Scientist: This site on acylphosphatase mixes tryptophans and leucines with arginines and glutamates. How does an antibody Fv cover the greasy parts without burying charges unpaired?

The target: MGRGQDNGTSRGNEPNGNDWQWLGDAMRVEVTLTGRVQGVGFRGFAQRHAMSLGLRGWVRNRYDGAVEVVAEGERYKLERFIALLREGPPWARVDDVEVRWSEYRGEFASFGVRG

The starting Fv: VH: DVQLQESGPSLVKPSQTLSLTCSVTGDSITRHEWSWIRKFPGNRLEYMGFVFSSGSAGYNPSLKSRISITRDTSKNQYYLDLNSVTTEDTATYYCANFLGDYWGQGTLVTVSA VL: DIVLTQSPATLSVTPGNSVSLSCRASQSVNILLHWYQQKSHESPRLLIKYANTLASGIPSRFSGSGSGTDFTLSINSVETEDFGMYFCQQDDSPPPTFGGGTKLEIK

Backbone model:
């Protein structure tokens, strides 16, 4: 089976036509947000949305100016959460969002604010 | 600001593949999550599927293996491919971001012999 | 799939009066319920997100309330530009689904 053409796409994994079910699987994500993200109510924003989505984990300010989030829950809810974090609260300017996925550990009982 | 524009054929024959393009300006498509939504005659809206910033996609089970949503980050475009269309696929097709605050203008696609 | 039932199907109102539109979900969607307006020949426009949060640029005469299964969109003092279709949408469980809509028309 030869390739029809190289169209220069940079897409990752090819979509699965019935991948709704893996969107329900429990996962873990670590998110690092940079930009004007501290002093703008970001941690409260993150906690509120995580709770509404049924996610568990935490959010903190890092000393280098970033906001760091760790969350666990259904893949669909985590993807929704990442989209919200990219938007940020009103006075935030999110310049970059780094996302690392990993397997669910069941580590958290709630979603908290740390430092 | 982010802006979206649908493009593609307005008429497709049954059994063919409906292929649409959403052109995005104002930001990189890798910084957002994107969706395709269609509106049937009679005002029924259907969420067809989405692609996350990671490149992972989710599809409405009603479309099963007929649908594919892909991206070309070098062109800042994402695509809808719906194969084996019937007249029941006649609808206005919209591209939109996942959060729903940016929408294209919509493009009417008629499936007819 | 989560079914959203909107009522009434059509609502006639004289400009200046206030109205409320209902959306009922077949199971709890928590607060993950959004409202859109769609006027003739236009794309949907996000009005309310997360049950009660006004979307950017939306006039304050629009408001939302509810959680779980019962949601209300309220328009205080309807203006002529408000006539059109209104849809609720949930994204608590994939696939995201829309209600059947309420047509707001001039009385």

Colleague: Every structure and binding effect here is predicted, and none is measured. Numbering runs sequentially along each chain, not by an antibody scheme. Initially, CDR-H2 and CDR-L3 surround target Trp20, while heavy-chain Glu33, light-chain Asp91 and light-chain Asp92 pair with target Arg86, Arg80 and Lys77, respectively. Each step is compared with the incumbent, the best design so far.

Scientist: How do you rate heavy-chain Phe52Lys + Ser56Glu + Phe98Tyr?

Colleague: Very harmful, the predictions say. The original residues touch target Trp22, Leu23, Tyr76, Glu79 and Arg80. The variant has no reliable pose, so contacts cannot tell us which mutation is responsible.

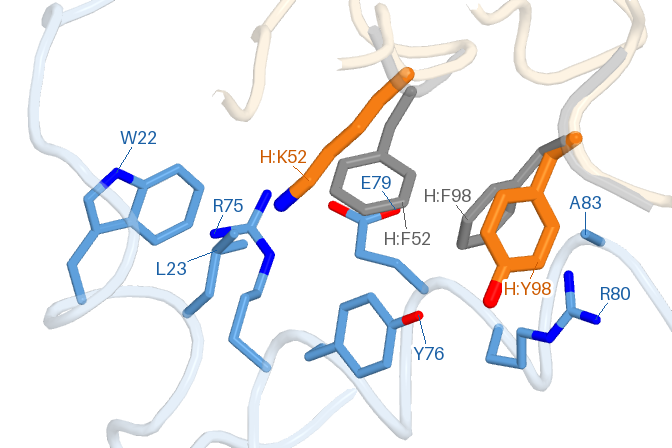
Heavy-chain Phe98Tyr + Phe52Lys overlaid on the earlier pose near target Leu23, Tyr76, Glu79 and Arg80, with old side chains gray, new ones orange and target residues blue. Only one of the repeated predictions is pictured each time, with dashes for its possible hydrogen bonds; a bond that most other predictions lack is treated as absent in the text.

Scientist: Is heavy-chain Gly58Thr + light-chain Asp91Met + Pro95Asp an upgrade?

Colleague: No, a large predicted downgrade, with uncertain docking. Removing the acid paired with target Arg80 may hurt, as may putting one beside target Trp20.

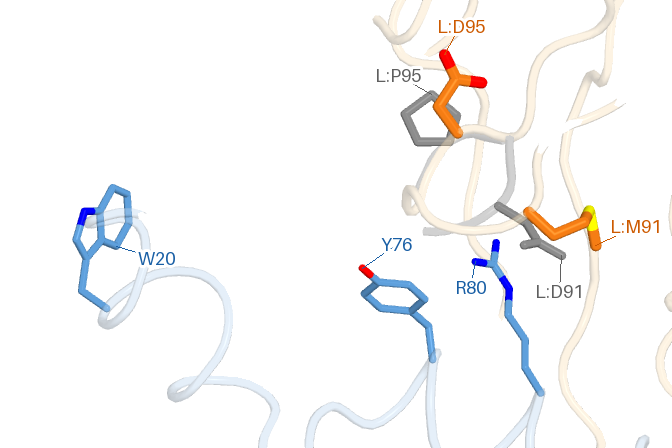
Light-chain Asp91Met + Pro95Asp with target Trp20, Tyr76 and Arg80.

Scientist: Would ordering light-chain Pro94Ala give me a better binder?

Colleague: No, a roughly equivalent one is expected. Alanine touches target Trp20 and Tyr76 as proline does, so the ring seems dispensable, though heavy-chain Phe50 loses target Leu23. Proline stays.

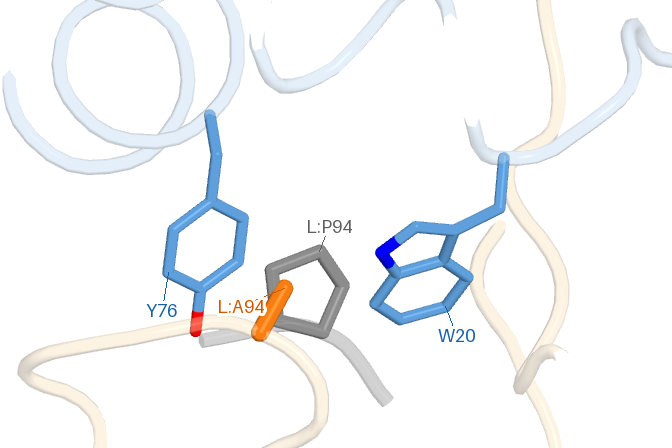
Light-chain Pro94Ala with target Trp20 and Tyr76.

Scientist: Rate heavy-chain Phe52Gly + Gly58Val + light-chain Pro95Leu.

Colleague: Harmful, by prediction. The valine gains packing against target Trp20 and Leu23, and the leucine keeps Trp20. But the new glycine gives up target Leu23 and only grazes Glu79, while heavy-chain Arg31 and Ser53 lose hydrogen bonds to target Arg86. Those losses may outweigh the gains.

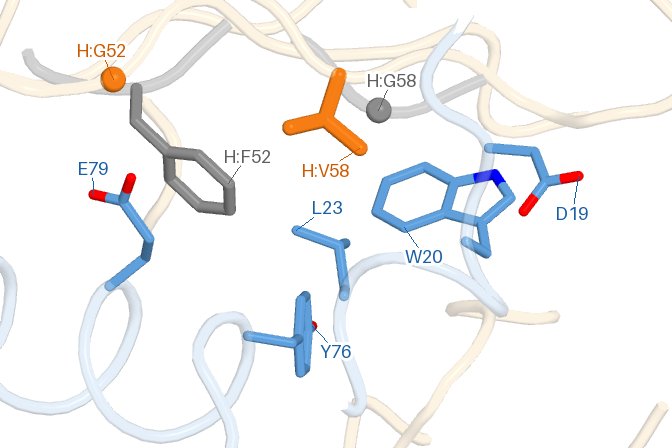
Heavy-chain Gly58Val + Phe52Gly with target Trp20, Leu23 and Glu79.

Scientist: Is heavy-chain Leu99Tyr + light-chain Asp92Leu + Pro95Gln an upgrade?

Colleague: No, a steep computed downgrade. The replaced residues cover target Ala83, Leu84 and Trp20 and pair with Lys77. No trustworthy pose emerges to show what their substitutes do.

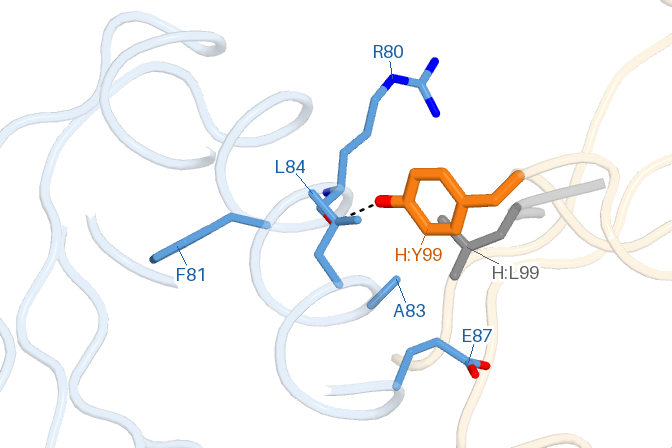
Heavy-chain Leu99Tyr with target Arg80, Ala83, Leu84 and Glu87.

Scientist: Would ordering light-chain Pro94Leu give me a better binder?

Colleague: Yes, a better one is predicted. Leucine keeps proline's contacts with target Trp20 and Tyr76 and also reaches Leu23. Its longer, branched side chain probably fills this hydrophobic patch more completely, shielding it from water. This becomes the incumbent.

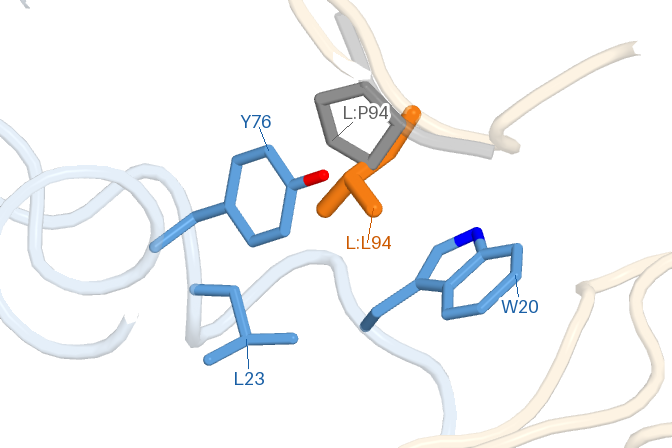
Light-chain Pro94Leu with target Trp20, Leu23 and Tyr76.

Scientist: How do you rate heavy-chain Phe50Lys + Ala57Ser + Leu99Tyr?

Colleague: Strongly harmful, as modelled, and the binder's placement is unclear. Lysine may be a poor substitute for a ring lying against target Trp20 and Tyr76, but this step cannot separate the mutations.

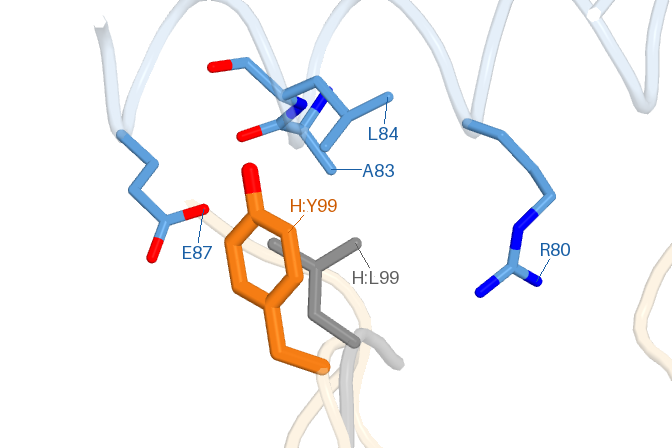
Heavy-chain Leu99Tyr overlaid on the earlier pose, with target Arg80, Ala83, Leu84 and Glu87.

Scientist: Is light-chain Asp91Glu an upgrade?

Colleague: No, more of a predicted sidegrade. Either acid lies against target Arg80, forms a salt bridge with it and keeps a backbone hydrogen bond with Tyr76. The extra length appears tolerated, and aspartate stays.

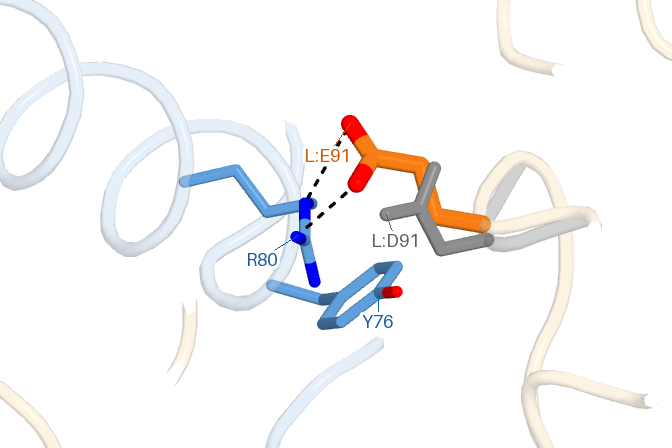
Light-chain Asp91Glu with target Tyr76 and Arg80.

Scientist: Would ordering heavy-chain Phe52Tyr improve on what I have?

Colleague: No, a worse binder is expected. The ring keeps target Leu23 and Glu79 but loses Trp22, and the pose shifts, bringing heavy-chain framework residues to target Arg11. The added hydroxyl may be hard to accommodate in the original arrangement.

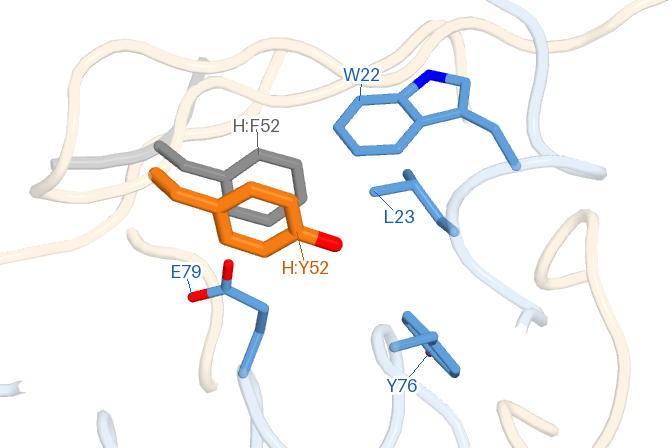
Heavy-chain Phe52Tyr with target Trp22, Leu23 and Glu79.

Scientist: Rate heavy-chain Glu33Leu + Gly58Leu + light-chain Pro96Tyr.

Colleague: Very harmful, computationally. The acid paired with target Arg86 disappears, and both positions near target Trp20 grow bulkier. Either change could matter, but there is no dependable pose to check.

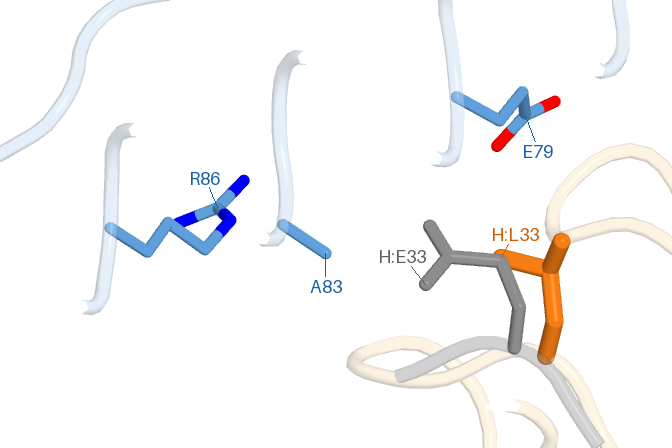
Heavy-chain Glu33Leu with target Glu79, Ala83 and Arg86.

Scientist: Is heavy-chain Ser56Asp + light-chain Asp91Ser + Leu94Ala an upgrade?

Colleague: No, a predicted downgrade. The new aspartate keeps target Trp22 and gains a salt bridge with Arg75. However, the serine offers target Arg80 a hydrogen bond in place of a salt bridge, and the alanine falls short of target Leu23. The new charge pair apparently cannot compensate.

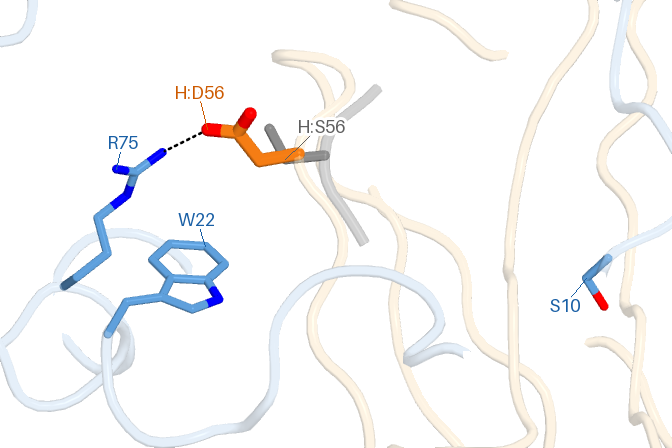
Heavy-chain Ser56Asp with target Ser10, Trp22 and Arg75.

Scientist: Would ordering heavy-chain Arg31Ser + Phe52Leu + Ser53Thr give me a better binder?

Colleague: Yes, a better one, as modelled. Serine keeps arginine's backbone hydrogen bond with target Arg86, which threonine, like its predecessor, only brushes. Leucine retains target Trp22 and Glu79 but loses Leu23. These contacts do not explain the gain. Removing a positive charge near target Arg86 might help, but no mutation is isolated. All three join the incumbent.

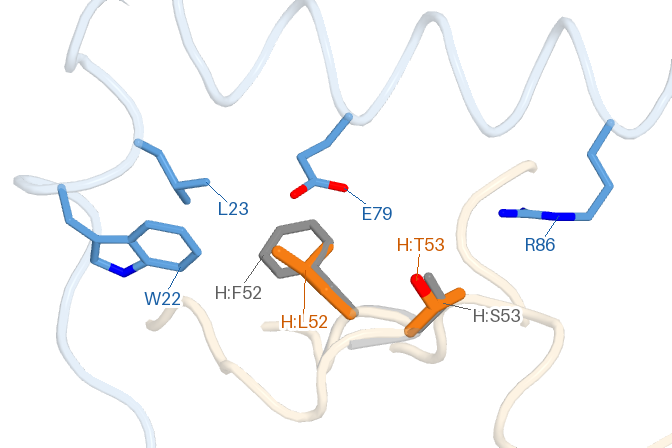
Heavy-chain Phe52Leu + Ser53Thr with target Trp22, Leu23, Glu79 and Arg86.

Scientist: How do you rate heavy-chain Glu33Ile?

Colleague: Severely harmful, the predictions say. Glutamate sits near the like charge of target Glu79 but pairs with Arg86. Isoleucine rests against Glu79 without that salt bridge, and the binder moves. The pairing seems worth much more than relief from the repulsion.

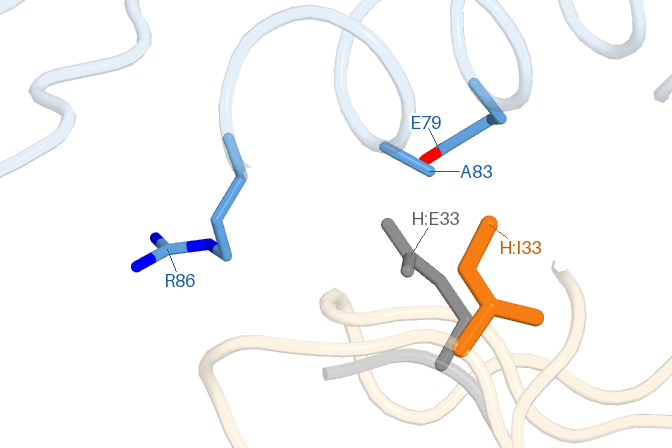
Heavy-chain Glu33Ile with target Glu79, Ala83 and Arg86.

Scientist: Is heavy-chain Ser31Asp + Phe98Val + Leu99Asp an upgrade?

Colleague: No, a large computed downgrade. Heavy-chain Asp99 trades packing against target Ala83 and Glu87 for a salt bridge with Arg80. The other mutated positions lose their backbone hydrogen bonds with target Arg86 and Arg80, and in the altered pose heavy-chain Glu33 loses its salt bridge too.

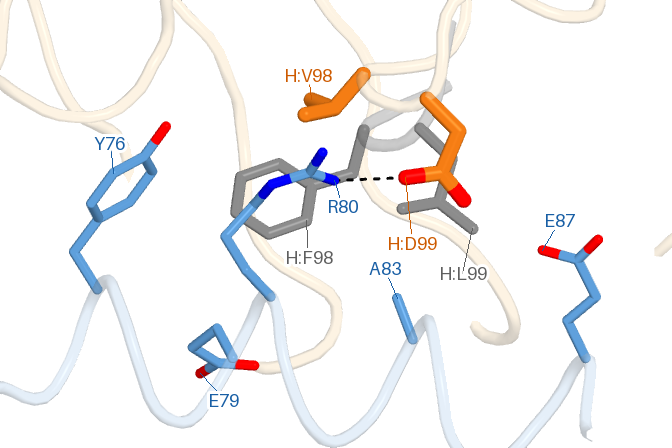
Heavy-chain Leu99Asp + Phe98Val with target Arg80, Ala83 and Glu87.

Scientist: Would ordering heavy-chain Leu99Tyr alone give me a better binder?

Colleague: No, a far worse one is predicted. Leucine lies against target Ala83 and Glu87, whereas tyrosine merely grazes Arg80. The binder repositions, losing its salt bridge with target Arg86 and backbone hydrogen bonds with Arg86 and Arg80. The ring probably fits poorly against this helix, which may also contribute to the earlier steps containing it.

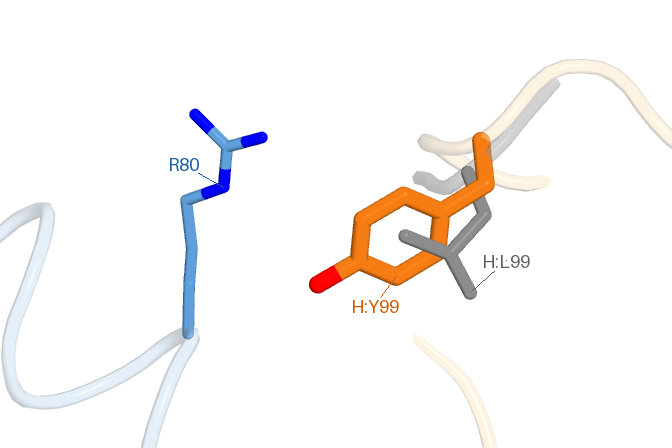
Heavy-chain Leu99Tyr with target Arg80, the old binder overlaid on the new pose.

Scientist: Rate heavy-chain Leu99Arg + light-chain Leu32Tyr + Leu94Ser.

Colleague: Very harmful, by prediction. Arginine keeps target Ala83 and pairs with Glu87. Tyrosine extends beyond target Leu53 to Ser52, Arg80, Leu84 and a hydrogen bond with His49. But serine loses target Trp20 and Leu23, the pose changes, and CDR-H2 loses contacts with target Trp20 and Trp22. Gains on one side seemingly cannot repay losses around the tryptophans.

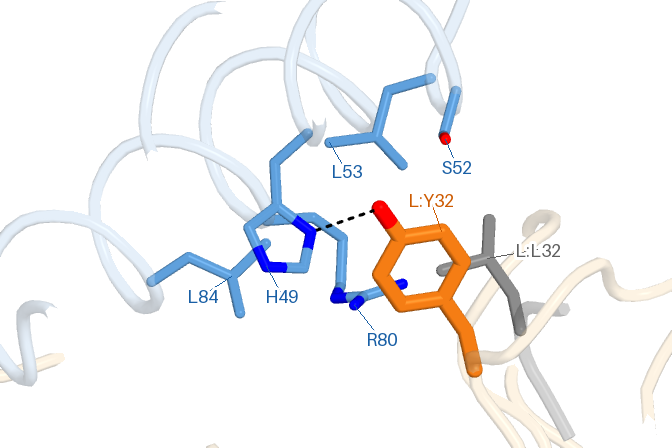
Light-chain Leu32Tyr with target His49, Ser52, Leu53, Arg80 and Leu84.

Scientist: Which design comes out best overall?

Colleague: The one carrying heavy-chain Arg31Ser + Phe52Leu + Ser53Thr + light-chain Pro94Leu. It is predicted to bind far better than the start, with a confidently modelled interface.

Its sequence: VH: DVQLQESGPSLVKPSQTLSLTCSVTGDSITSHEWSWIRKFPGNRLEYMGFVLTSGSAGYNPSLKSRISITRDTSKNQYYLDLNSVTTEDTATYYCANFLGDYWGQGTLVTVSA VL: DIVLTQSPATLSVTPGNSVSLSCRASQSVNILLHWYQQKSHESPRLLIKYANTLASGIPSRFSGSGSGTDFTLSINSVETEDFGMYFCQQDDSLPPTFGGGTKLEIK

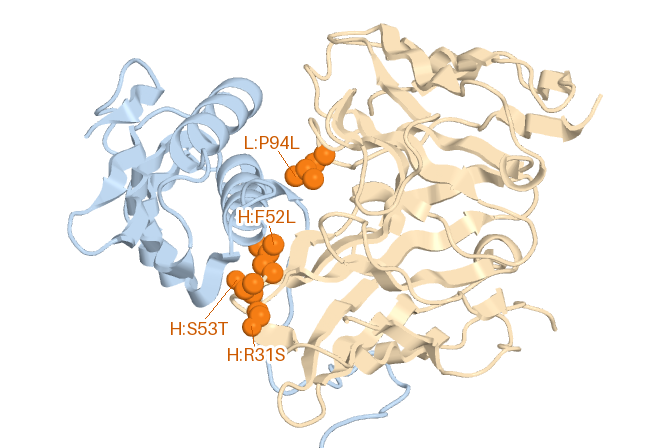
The final complex, with the target pale blue, the binder pale orange and side chains that differ from the start as orange spheres.

Scientist: So what does this target want from a binder?

Colleague: The predictions favor hydrophobic cover over target Trp20, Leu23 and Tyr76, supplied by heavy-chain Phe50 and light-chain Leu94, where leucine outreaches proline and alanine. They also favor acids facing the target's basic residues. Heavy-chain Glu33 with target Arg86 is the clearest case. Light-chain position 91 accepts either acid for target Arg80, and light-chain Asp92 pairs with target Lys77, although neither charge is removed on its own.

Along that helix, they favor keeping heavy-chain Phe98 against target Arg80 and aliphatic heavy-chain Leu99 against target Ala83. Heavy-chain position 52 seems to suit a nonpolar side chain touching target Trp22, with leucine supported only alongside heavy-chain Ser31 and Thr53.

They disfavor tyrosine at heavy-chain 52 or 99, a hydrophobic replacement for heavy-chain Glu33, and combinations that gain new salt bridges while giving up existing arginine pairings or tryptophan contacts.